User: What is the target, and where does the antibody sit on it?

Model: The target is a bacterial protein containing a DUF4926 domain. The binder, an antibody Fv, sits across several of its strands and neighbouring loops. All structures here are computed, and the changes in binding come from a model's assessment of predicted interfaces, with nothing measured.

User: The target sequence is MKSIPLLTLVALTEDLPDHRLTRGQIGTVVEHLEREGEHALLVEFSDENGQTYAMVDIRPDQLMVLHRKTEAA

The starting antibody is VH: EVQLVESGPALVKPTQTLTLTCSFSGFSLSTSVTWDSWIRQPPGKALEWLALIVTRRSGDYITYSSSLKTRLTISKDTSKSQVVLTMTNMDPVDTATYYCARIPRDKGILTNAFELWGRGTLVTVSS VL: QPVLTQPPSASGTPGQRVTISCSGSSSNIGAYAVSWYQQVPGTAPKLLIYGNDKRPSGVPDRFSGSKSATSASLAISGLQSEDEADYYCAASDGSSNLTTVFGGGTKLTVL

The two are predicted to dock like this:
Amino acid sequence: MKSIPLLTLVALTEDLPDHRLTRGQIGTVVEHLEREGEHALLVEFSDENGQTYAMVDIRPDQLMVLHRKTEAA
Amino acid sequence: EVQLVESGPALVKPTQTLTLTCSFSGFSLSTSVTWDSWIRQPPGKALEWLALIVTRRSGDYITYSSSLKTRLTISKDTSKSQVVLTMTNMDPVDTATYYCARIPRDKGILTNAFELWGRGTLVTVSS
Amino acid sequence: QPVLTQPPSASGTPGQRVTISCSGSSSNIGAYAVSWYQQVPGTAPKLLIYGNDKRPSGVPDRFSGSKSATSASLAISGLQSEDEADYYCAASDGSSNLTTVFGGGTKLTVL
Repeated sequence: MKSIPLLTLVALTEDLPDHRLTRGQIGTVVEHLEREGEHALLVEFSDENGQTYAMVDIRPDQLMVLHRKTEAA
Repeated sequence: EVQLVESGPALVKPTQTLTLTCSFSGFSLSTSVTWDSWIRQPPGKALEWLALIVTRRSGDYITYSSSLKTRLTISKDTSKSQVVLTMTNMDPVDTATYYCARIPRDKGILTNAFELWGRGTLVTVSS
Repeated sequence: QPVLTQPPSASGTPGQRVTISCSGSSSNIGAYAVSWYQQVPGTAPKLLIYGNDKRPSGVPDRFSGSKSATSASLAISGLQSEDEADYYCAASDGSSNLTTVFGGGTKLTVL
């Protein structure tokens, strides 16, 4: 897995219905996983009170890396 | 090959604290993300999930059965390849077979279900 | 009330198809993946179905799973005497994908 550091903010690009997650929800990368022929990221999703409501293995192509201070362009 | 073995006392007295250990062989907790749980089954009754610990490099995440959370502590010791459950204030109704179980994350199959189980250990709480 | 409800028993004869139901709600079964476990008395449970309808390696394809918005079903076709066991469904309780609740179990008898 190249270049998504731990604790990077990411957004889902698609729904994950078996985990009650929808496109656009924002999570934090908490681990890098290796599975046969694929790279995966463990992503933690927390509510506005900081309480975790999901933790899911997600392929990099299902995520968009969020960048602070790049939104002005 | 991963094997899970529960160990602990077969008999405890009421009010005592139970400590159970799940030992893993063929796998290091420090080299993979693992999801490990304790599940119990009173004789002749249904399975009851107790706790989950998610082991990862960024730190452990822990959750408990809502009805038992004030009595439970789960932890891991990666140097010993062990997961430990502590349950306080034991009562005869807590007599059960206690299992450890794992959701494997390092085999290329994302099961989200308990694929690996120990053989279980019977804990009897005296009356 | 249990979160996931199963019939306490089921029966069938060799070669038949039997189904075992697991009733819940849109917040648990409808929102999170369902798994099924087989337990032969005196042994540890064995995973049969994960992700609603997927089989781990080594589980015969005569075992199948499905779900609706509020319930799940395990089907066993070509029933065999060794299928006599207890069967449990499991899913999240609805609070997160990090919790698990089991159904009450169904004792399957092969006549």

How does the starting interface look?

Model: The light chain meets the target's loop at Asp18, His19 and Arg20 and its strand from Tyr53 to Met55. The heavy chain also covers Met55, and its arginines pair with the target's Glu31, Glu44 and Asp57. Numbering is sequential along each chain. Antibody residues are marked heavy or light, and all others belong to the target. Each step is compared with the baseline, the best design so far.

User: The first step puts arginine in place of light Gly94, whose backbone hydrogen-bonds to Arg20. Does it retain, exceed or fall short of the baseline's binding?

Model: It is predicted to fall far short, with no reliable pose. A long, positive side chain probably crowds this loop and repels Arg20.

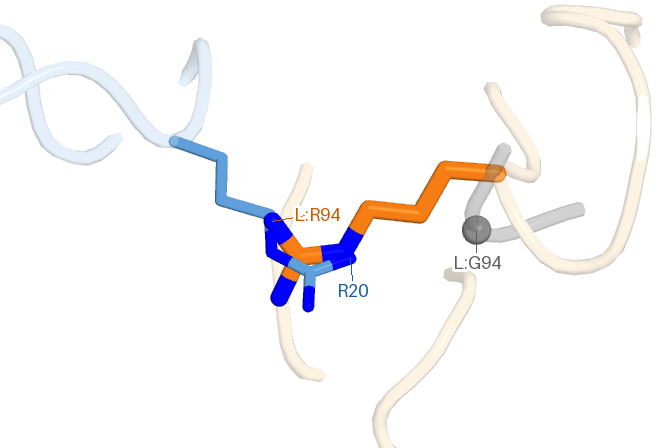
Arginine in place of light Gly94, overlaid on the earlier pose near Arg20, with the old residue gray, the new one orange and the target blue. Throughout, dashed lines are the polar contacts of just the one model drawn; the text follows the consensus of the predictions, so the two can differ.

User: How does affinity compare with isoleucine in place of heavy Tyr61, which rests on Thr52 and Met55?

Model: Predicted affinity closely matches the baseline, which stays. Isoleucine touches the same residues, while small contacts shift around Glu31 and Leu33. The aromatic ring seems dispensable.

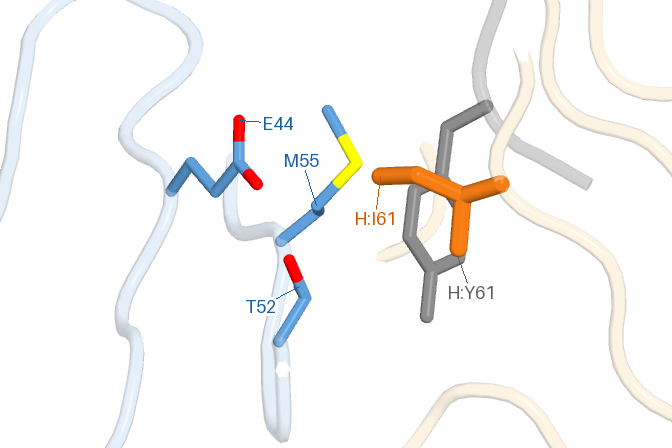
Isoleucine in place of heavy Tyr61, with Glu44, Thr52 and Met55.

User: Take arginine in place of light Ser95, which grazes Tyr53, and tyrosine in place of light Asn97, which lies against Ala54 and hydrogen-bonds to His19 and the Met55 backbone. Does binding get worse or better?

Model: Worse, the model suggests, and no pose can be trusted. Tyrosine is unlikely to reproduce the compact amide's bonds, though either replacement could be responsible.

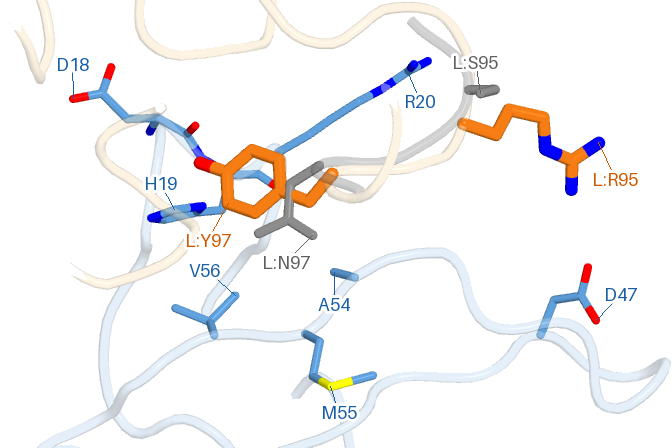
Tyrosine in place of light Asn97 and arginine in place of light Ser95, overlaid on the earlier pose near His19, Arg20, Ala54 and Met55.

User: Briefly: lysine in place of heavy Gly108, which only brushes Arg35, and binding?

Model: It improves predicted binding and becomes the baseline. The lysine makes no consistent target contact, so the contacts leave the gain unexplained. A positive charge may suit this glutamate-rich stretch.

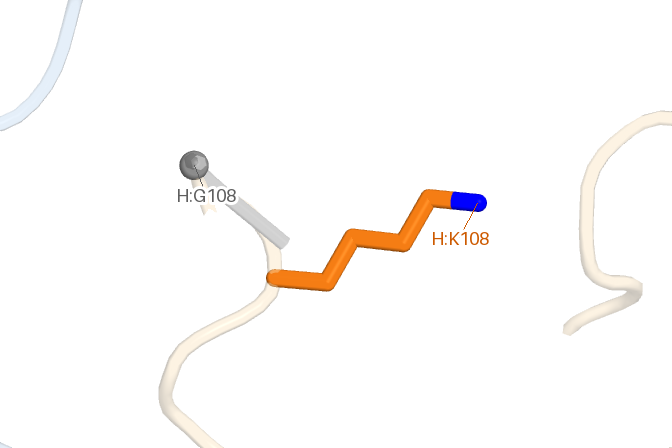
Lysine in place of heavy Gly108, with the old binder overlaid on the new pose and no target residue near enough to draw.

User: Estimate the effect of leucine in place of heavy Tyr61, on Thr52 and Met55, with arginine in place of light Ala33, which touches Asp18 and shares a backbone hydrogen bond with it.

Model: The pair likely impairs binding in the model. Both positions keep their contacts, and the arginine adds a bond to His19. However, the pose shifts and the heavy chain loses contacts with Val30, Glu31 and Leu33, which may outweigh the local gain.

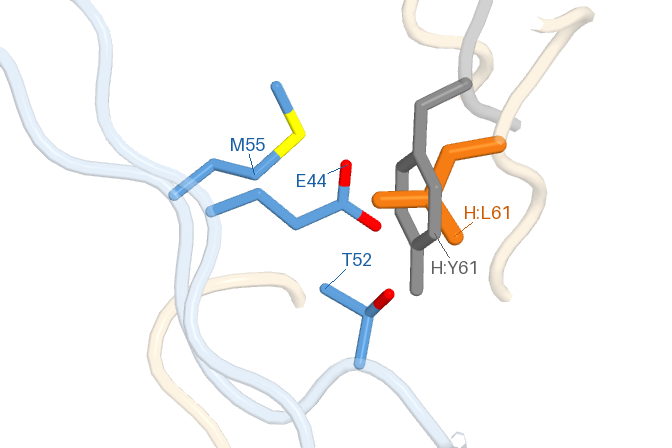
Leucine in place of heavy Tyr61, with Glu44, Thr52 and Met55.

User: Heavy Lys107 skims Arg35 and Glu36, and light Ser96 sits against Tyr53. Does tyrosine in place of the lysine, with leucine in place of the serine, favour or disfavour binding?

Model: It strongly disfavours predicted binding and yields no dependable pose. Lost charge near Glu36 or added bulk against Tyr53 could be the cause.

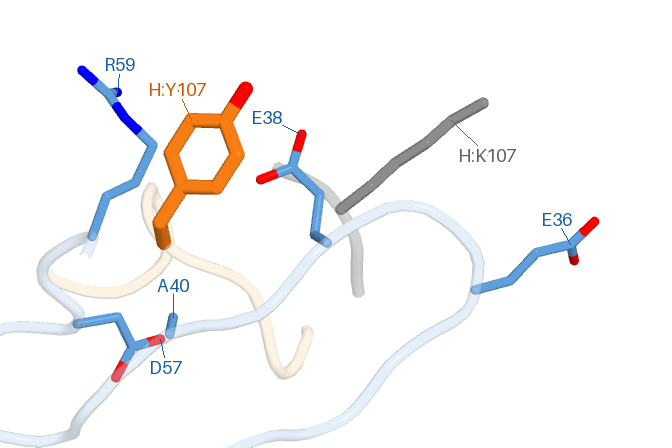
Tyrosine in place of heavy Lys107, overlaid on the earlier pose near Glu36, Glu38 and Asp57.

User: Determine how phenylalanine in place of light Leu98, which leans on Met55, stands against the baseline.

Model: Its computed binding falls short. The ring reaches along Thr52, Tyr53, Ala54 and Met55, but neighbouring light Asn97 loses its hydrogen bond to His19. The broader contact apparently does not make up for that bond.

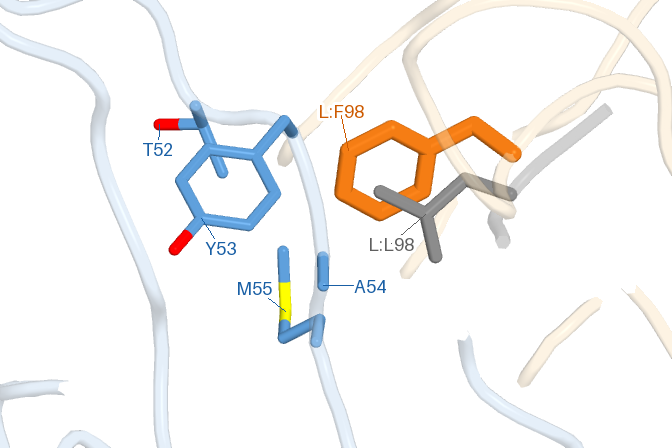
Phenylalanine in place of light Leu98, with Thr52, Tyr53, Ala54 and Met55.

User: In the baseline, light Asn97 touches Ala54 and bonds to His19 and the backbones of Tyr53 and Met55. How does tryptophan in its place compare?

Model: Expected affinity is far below the baseline, and the model cannot place the antibody reliably. Considering the earlier tyrosine too, this position seems to need a small polar side chain that bridges the target's loop and strand.

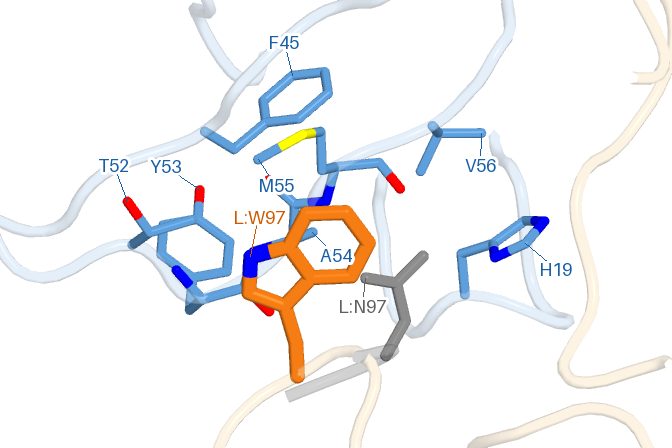
Tryptophan in place of light Asn97, overlaid on the earlier pose near His19, Tyr53, Ala54 and Met55.

User: Is binding worse or better with tryptophan in place of light Ser96, the residue against Tyr53?

Model: Much worse, by prediction, with no convincing pose. There is probably little room beside Tyr53, which would also fit the result with leucine.

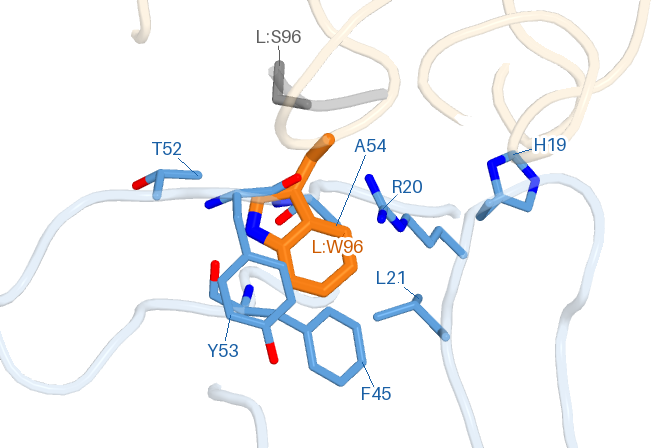
Tryptophan in place of light Ser96, overlaid on the earlier pose near His19, Arg20 and Tyr53.

User: Phenylalanine in place of heavy Trp35, which lies on Met55, plus arginine in place of light Ala33, at Asp18. The effect on binding?

Model: Essentially none is predicted, so the baseline stays. The phenylalanine meets Leu42 instead of Met55. The arginine trades the Asp18 contacts for a bond to His19, and light Tyr32 comes off His19. Heavy Arg105 gains contact with Asp57, so gains and losses may cancel.

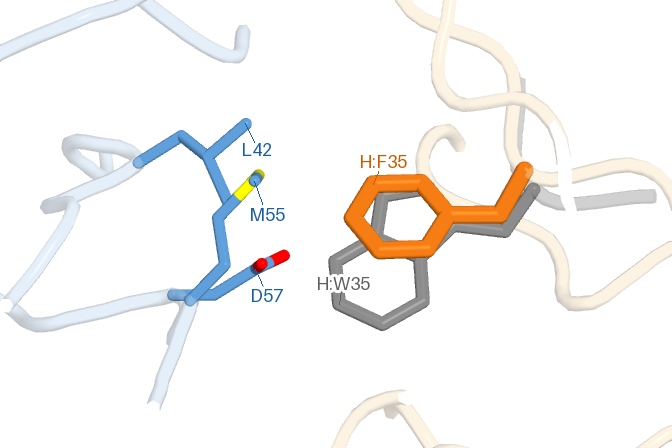
Phenylalanine in place of heavy Trp35, with Leu42, Met55 and Asp57.

User: Heavy Leu110 now hydrogen-bonds through its backbone to His19, while light Ala31 touches Arg20 and shares a backbone bond with it. Estimate the effect of proline in place of the leucine and aspartate in place of the alanine.

Model: They likely improve binding in the model, and both enter the baseline. The aspartate forms a salt bridge with Arg20, and the proline only grazes Arg35 and Asp57. Charge pairing is a plausible reason, as is a stiffer heavy loop, but neither replacement is tested alone.

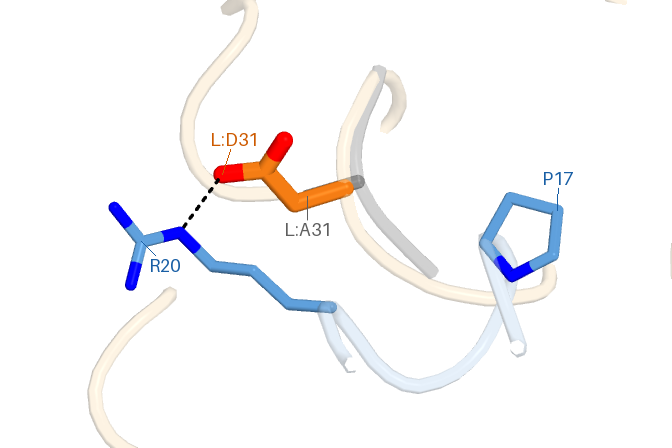
Aspartate in place of light Ala31, with Pro17 and Arg20.

User: Comment on arginine in place of light Ala33 by itself, where the alanine still touches Asp18 and bonds to its backbone.

Model: It strongly disfavours computed binding. The arginine forms a salt bridge with Asp18, but the backbone bond disappears and light Tyr32 loses His19. Alanine may allow a closer fit. Similar losses accompany the neutral pairing with phenylalanine, though, so the cost seems to depend on the rest of the design.

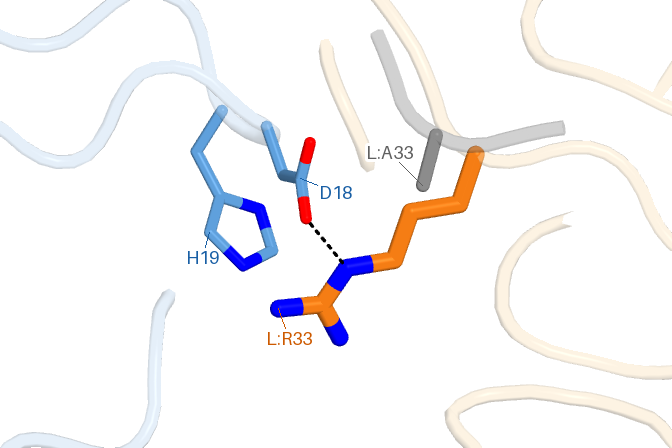
Arginine in place of light Ala33, with Asp18 and His19.

User: Heavy Arg56 lies on Val30, Glu31 and Met55 and forms a salt bridge with Glu44. Does histidine in its place, with glutamate in place of heavy Lys107 at the edge of Arg35 and Glu36, retain or exceed the baseline's binding, or fall short?

Model: It falls short in the prediction. Histidine keeps Val30 and Glu31 and reaches Leu42, but loses Glu44 and Met55. The glutamate just brushes Arg35 and Asp57. Heavy Lys108 loses a contact it now has with Glu36, and heavy Asp106 comes close to that like charge. Repulsion may contribute, although the replacements cannot be separated.

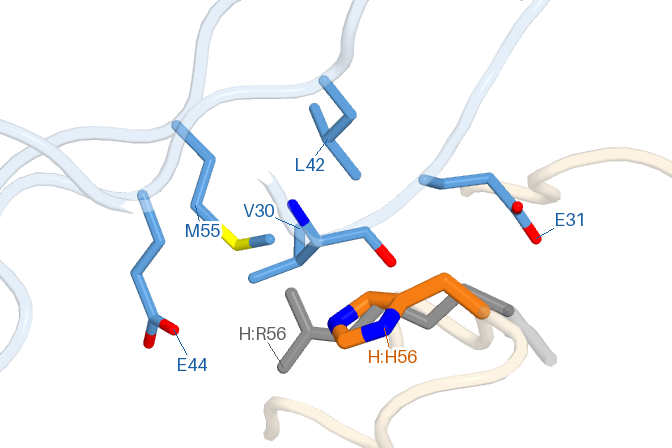
Histidine in place of heavy Arg56, with Val30, Glu31, Leu42, Glu44 and Met55.

User: How does affinity compare with histidine in place of that same heavy Lys107, and asparagine in place of light Tyr32, which covers His19 and Arg20?

Model: Modelled affinity is far lower, and the pose is uncertain. Losing the ring against the target's loop could matter, as could losing the lysine's charge.

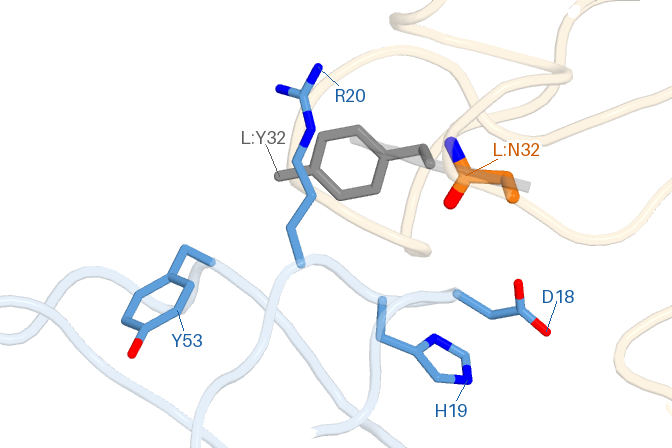
Asparagine in place of light Tyr32, with Asp18, His19, Arg20 and Tyr53.

User: Does binding get worse or better with glutamine in place of heavy Asn112, which scarcely reaches His19?

Model: Worse, according to the model. The longer side chain settles against His19, and the contacts offer no clear reason for the drop.

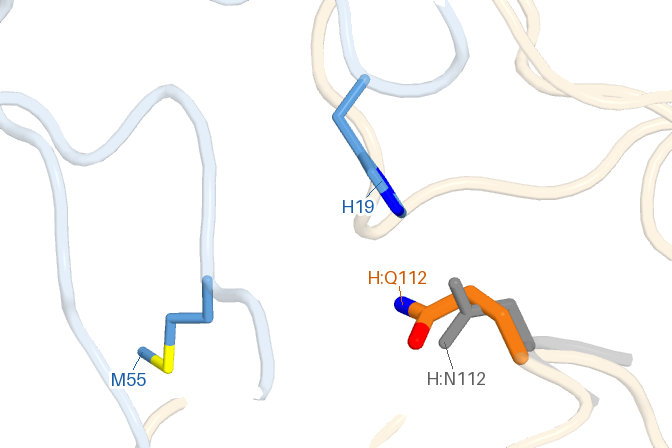
Glutamine in place of heavy Asn112, with His19 and Met55.

User: Briefly: methionine in place of light Ser95, at the fringe of Tyr53, and binding?

Model: It greatly impairs predicted binding. Methionine only skims Arg20 and Tyr53, while heavy Ser58 loses a bond to the Val30 backbone. As with arginine here, extra bulk may unsettle the loop, but the contacts explain little.

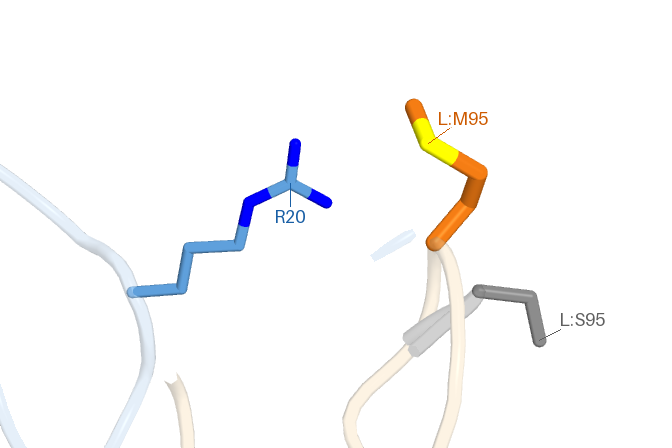
Methionine in place of light Ser95, with Arg20.

User: Estimate the effect of phenylalanine in place of heavy Trp35, on Met55, together with asparagine in place of heavy Tyr61, on Thr52 and Met55.

Model: The pair is predicted to improve binding and is carried forward. Phenylalanine touches both Leu42 and Met55. Asparagine keeps Met55 and hydrogen-bonds to Glu44 and Thr52, and light Leu98 also reaches Thr52. Isoleucine and leucine side chains cannot make such bonds, which makes them an appealing explanation, but the credit belongs to the pair.

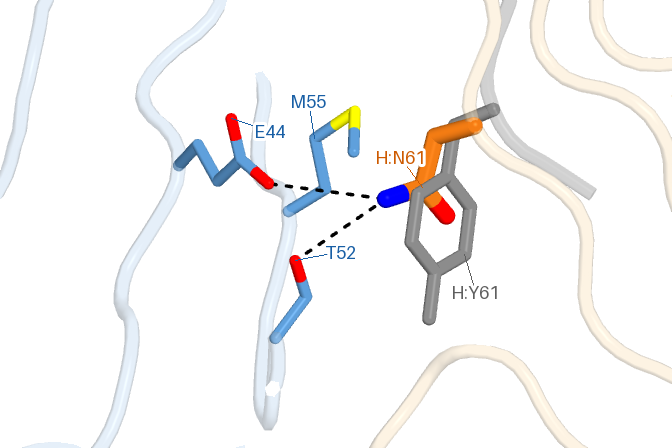
Asparagine in place of heavy Tyr61, with Glu44, Thr52 and Met55.

User: Does phenylalanine in place of heavy Arg56, with its Glu44 salt bridge and contacts with Val30, Glu31 and Met55, favour or disfavour binding?

Model: It favours predicted binding and joins the baseline. The salt bridge goes, but the ring keeps the other contacts and adds Leu42, which heavy Val33 now touches too. Heavy Asn61 rests on Thr52 as light Leu98 leaves it. Phenylalanine probably suits this hydrophobic patch better than arginine or the smaller, more polar histidine, while heavy Asn61 still gives Glu44 a partner.

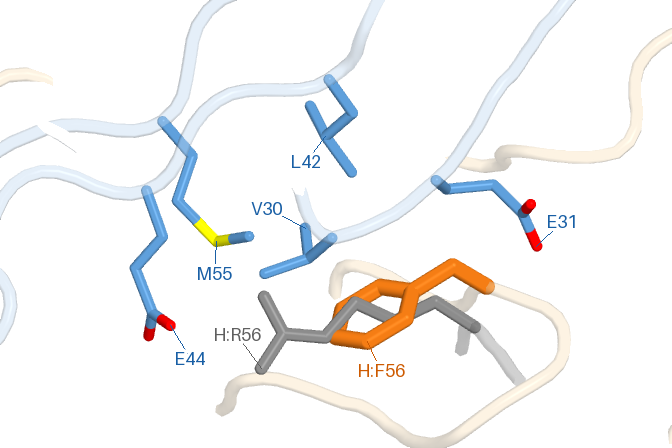
Phenylalanine in place of heavy Arg56, with Val30, Glu31, Leu42, Glu44 and Met55.

User: Which design is best overall?

Model: This last baseline, which is predicted to bind far better than the start and has a confidently modelled interface. It carries heavy Phe35, Phe56, Asn61, Lys108 and Pro110, plus light Asp31.

Its sequence is VH: EVQLVESGPALVKPTQTLTLTCSFSGFSLSTSVTFDSWIRQPPGKALEWLALIVTFRSGDNITYSSSLKTRLTISKDTSKSQVVLTMTNMDPVDTATYYCARIPRDKKIPTNAFELWGRGTLVTVSS VL: QPVLTQPPSASGTPGQRVTISCSGSSSNIGDYAVSWYQQVPGTAPKLLIYGNDKRPSGVPDRFSGSKSATSASLAISGLQSEDEADYYCAASDGSSNLTTVFGGGTKLTVL

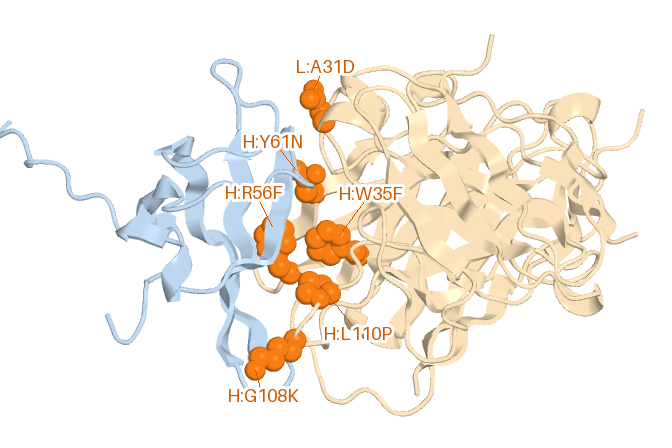
The whole final complex, with the target pale blue, the antibody pale orange and the side chains that differ from the start as orange spheres.

User: What does this target want from a binder?

Model: The predictions favour hydrophobic cover for Val30, Leu42 and Met55, shared among heavy Val33, Phe35 and Phe56 and light Leu98. Beside that patch, heavy Asn61 supplies hydrogen bonds to Glu44 and Thr52. The acidic edge suits positive residues, with heavy Arg57 at Glu31, heavy Arg105 at Asp57 and heavy Lys108 near Glu36 and Glu38.

At the target's loop, they favour an acidic light Asp31 facing Arg20, an aromatic light Tyr32 over His19 and Arg20, and a small light Ala33 against Asp18. Light Asn97 appears central, its compact amide linking His19 to the Met55 backbone.

They argue against larger side chains at light Gly94, Ser95, Ser96, Asn97 and Leu98, and against arginine in place of light Ala33. Replacing heavy Lys107 also looks risky, though it is only tried in pairs. Above all, they caution against gaining a contact at the expense of the hydrogen bonds along the target's loop and strand.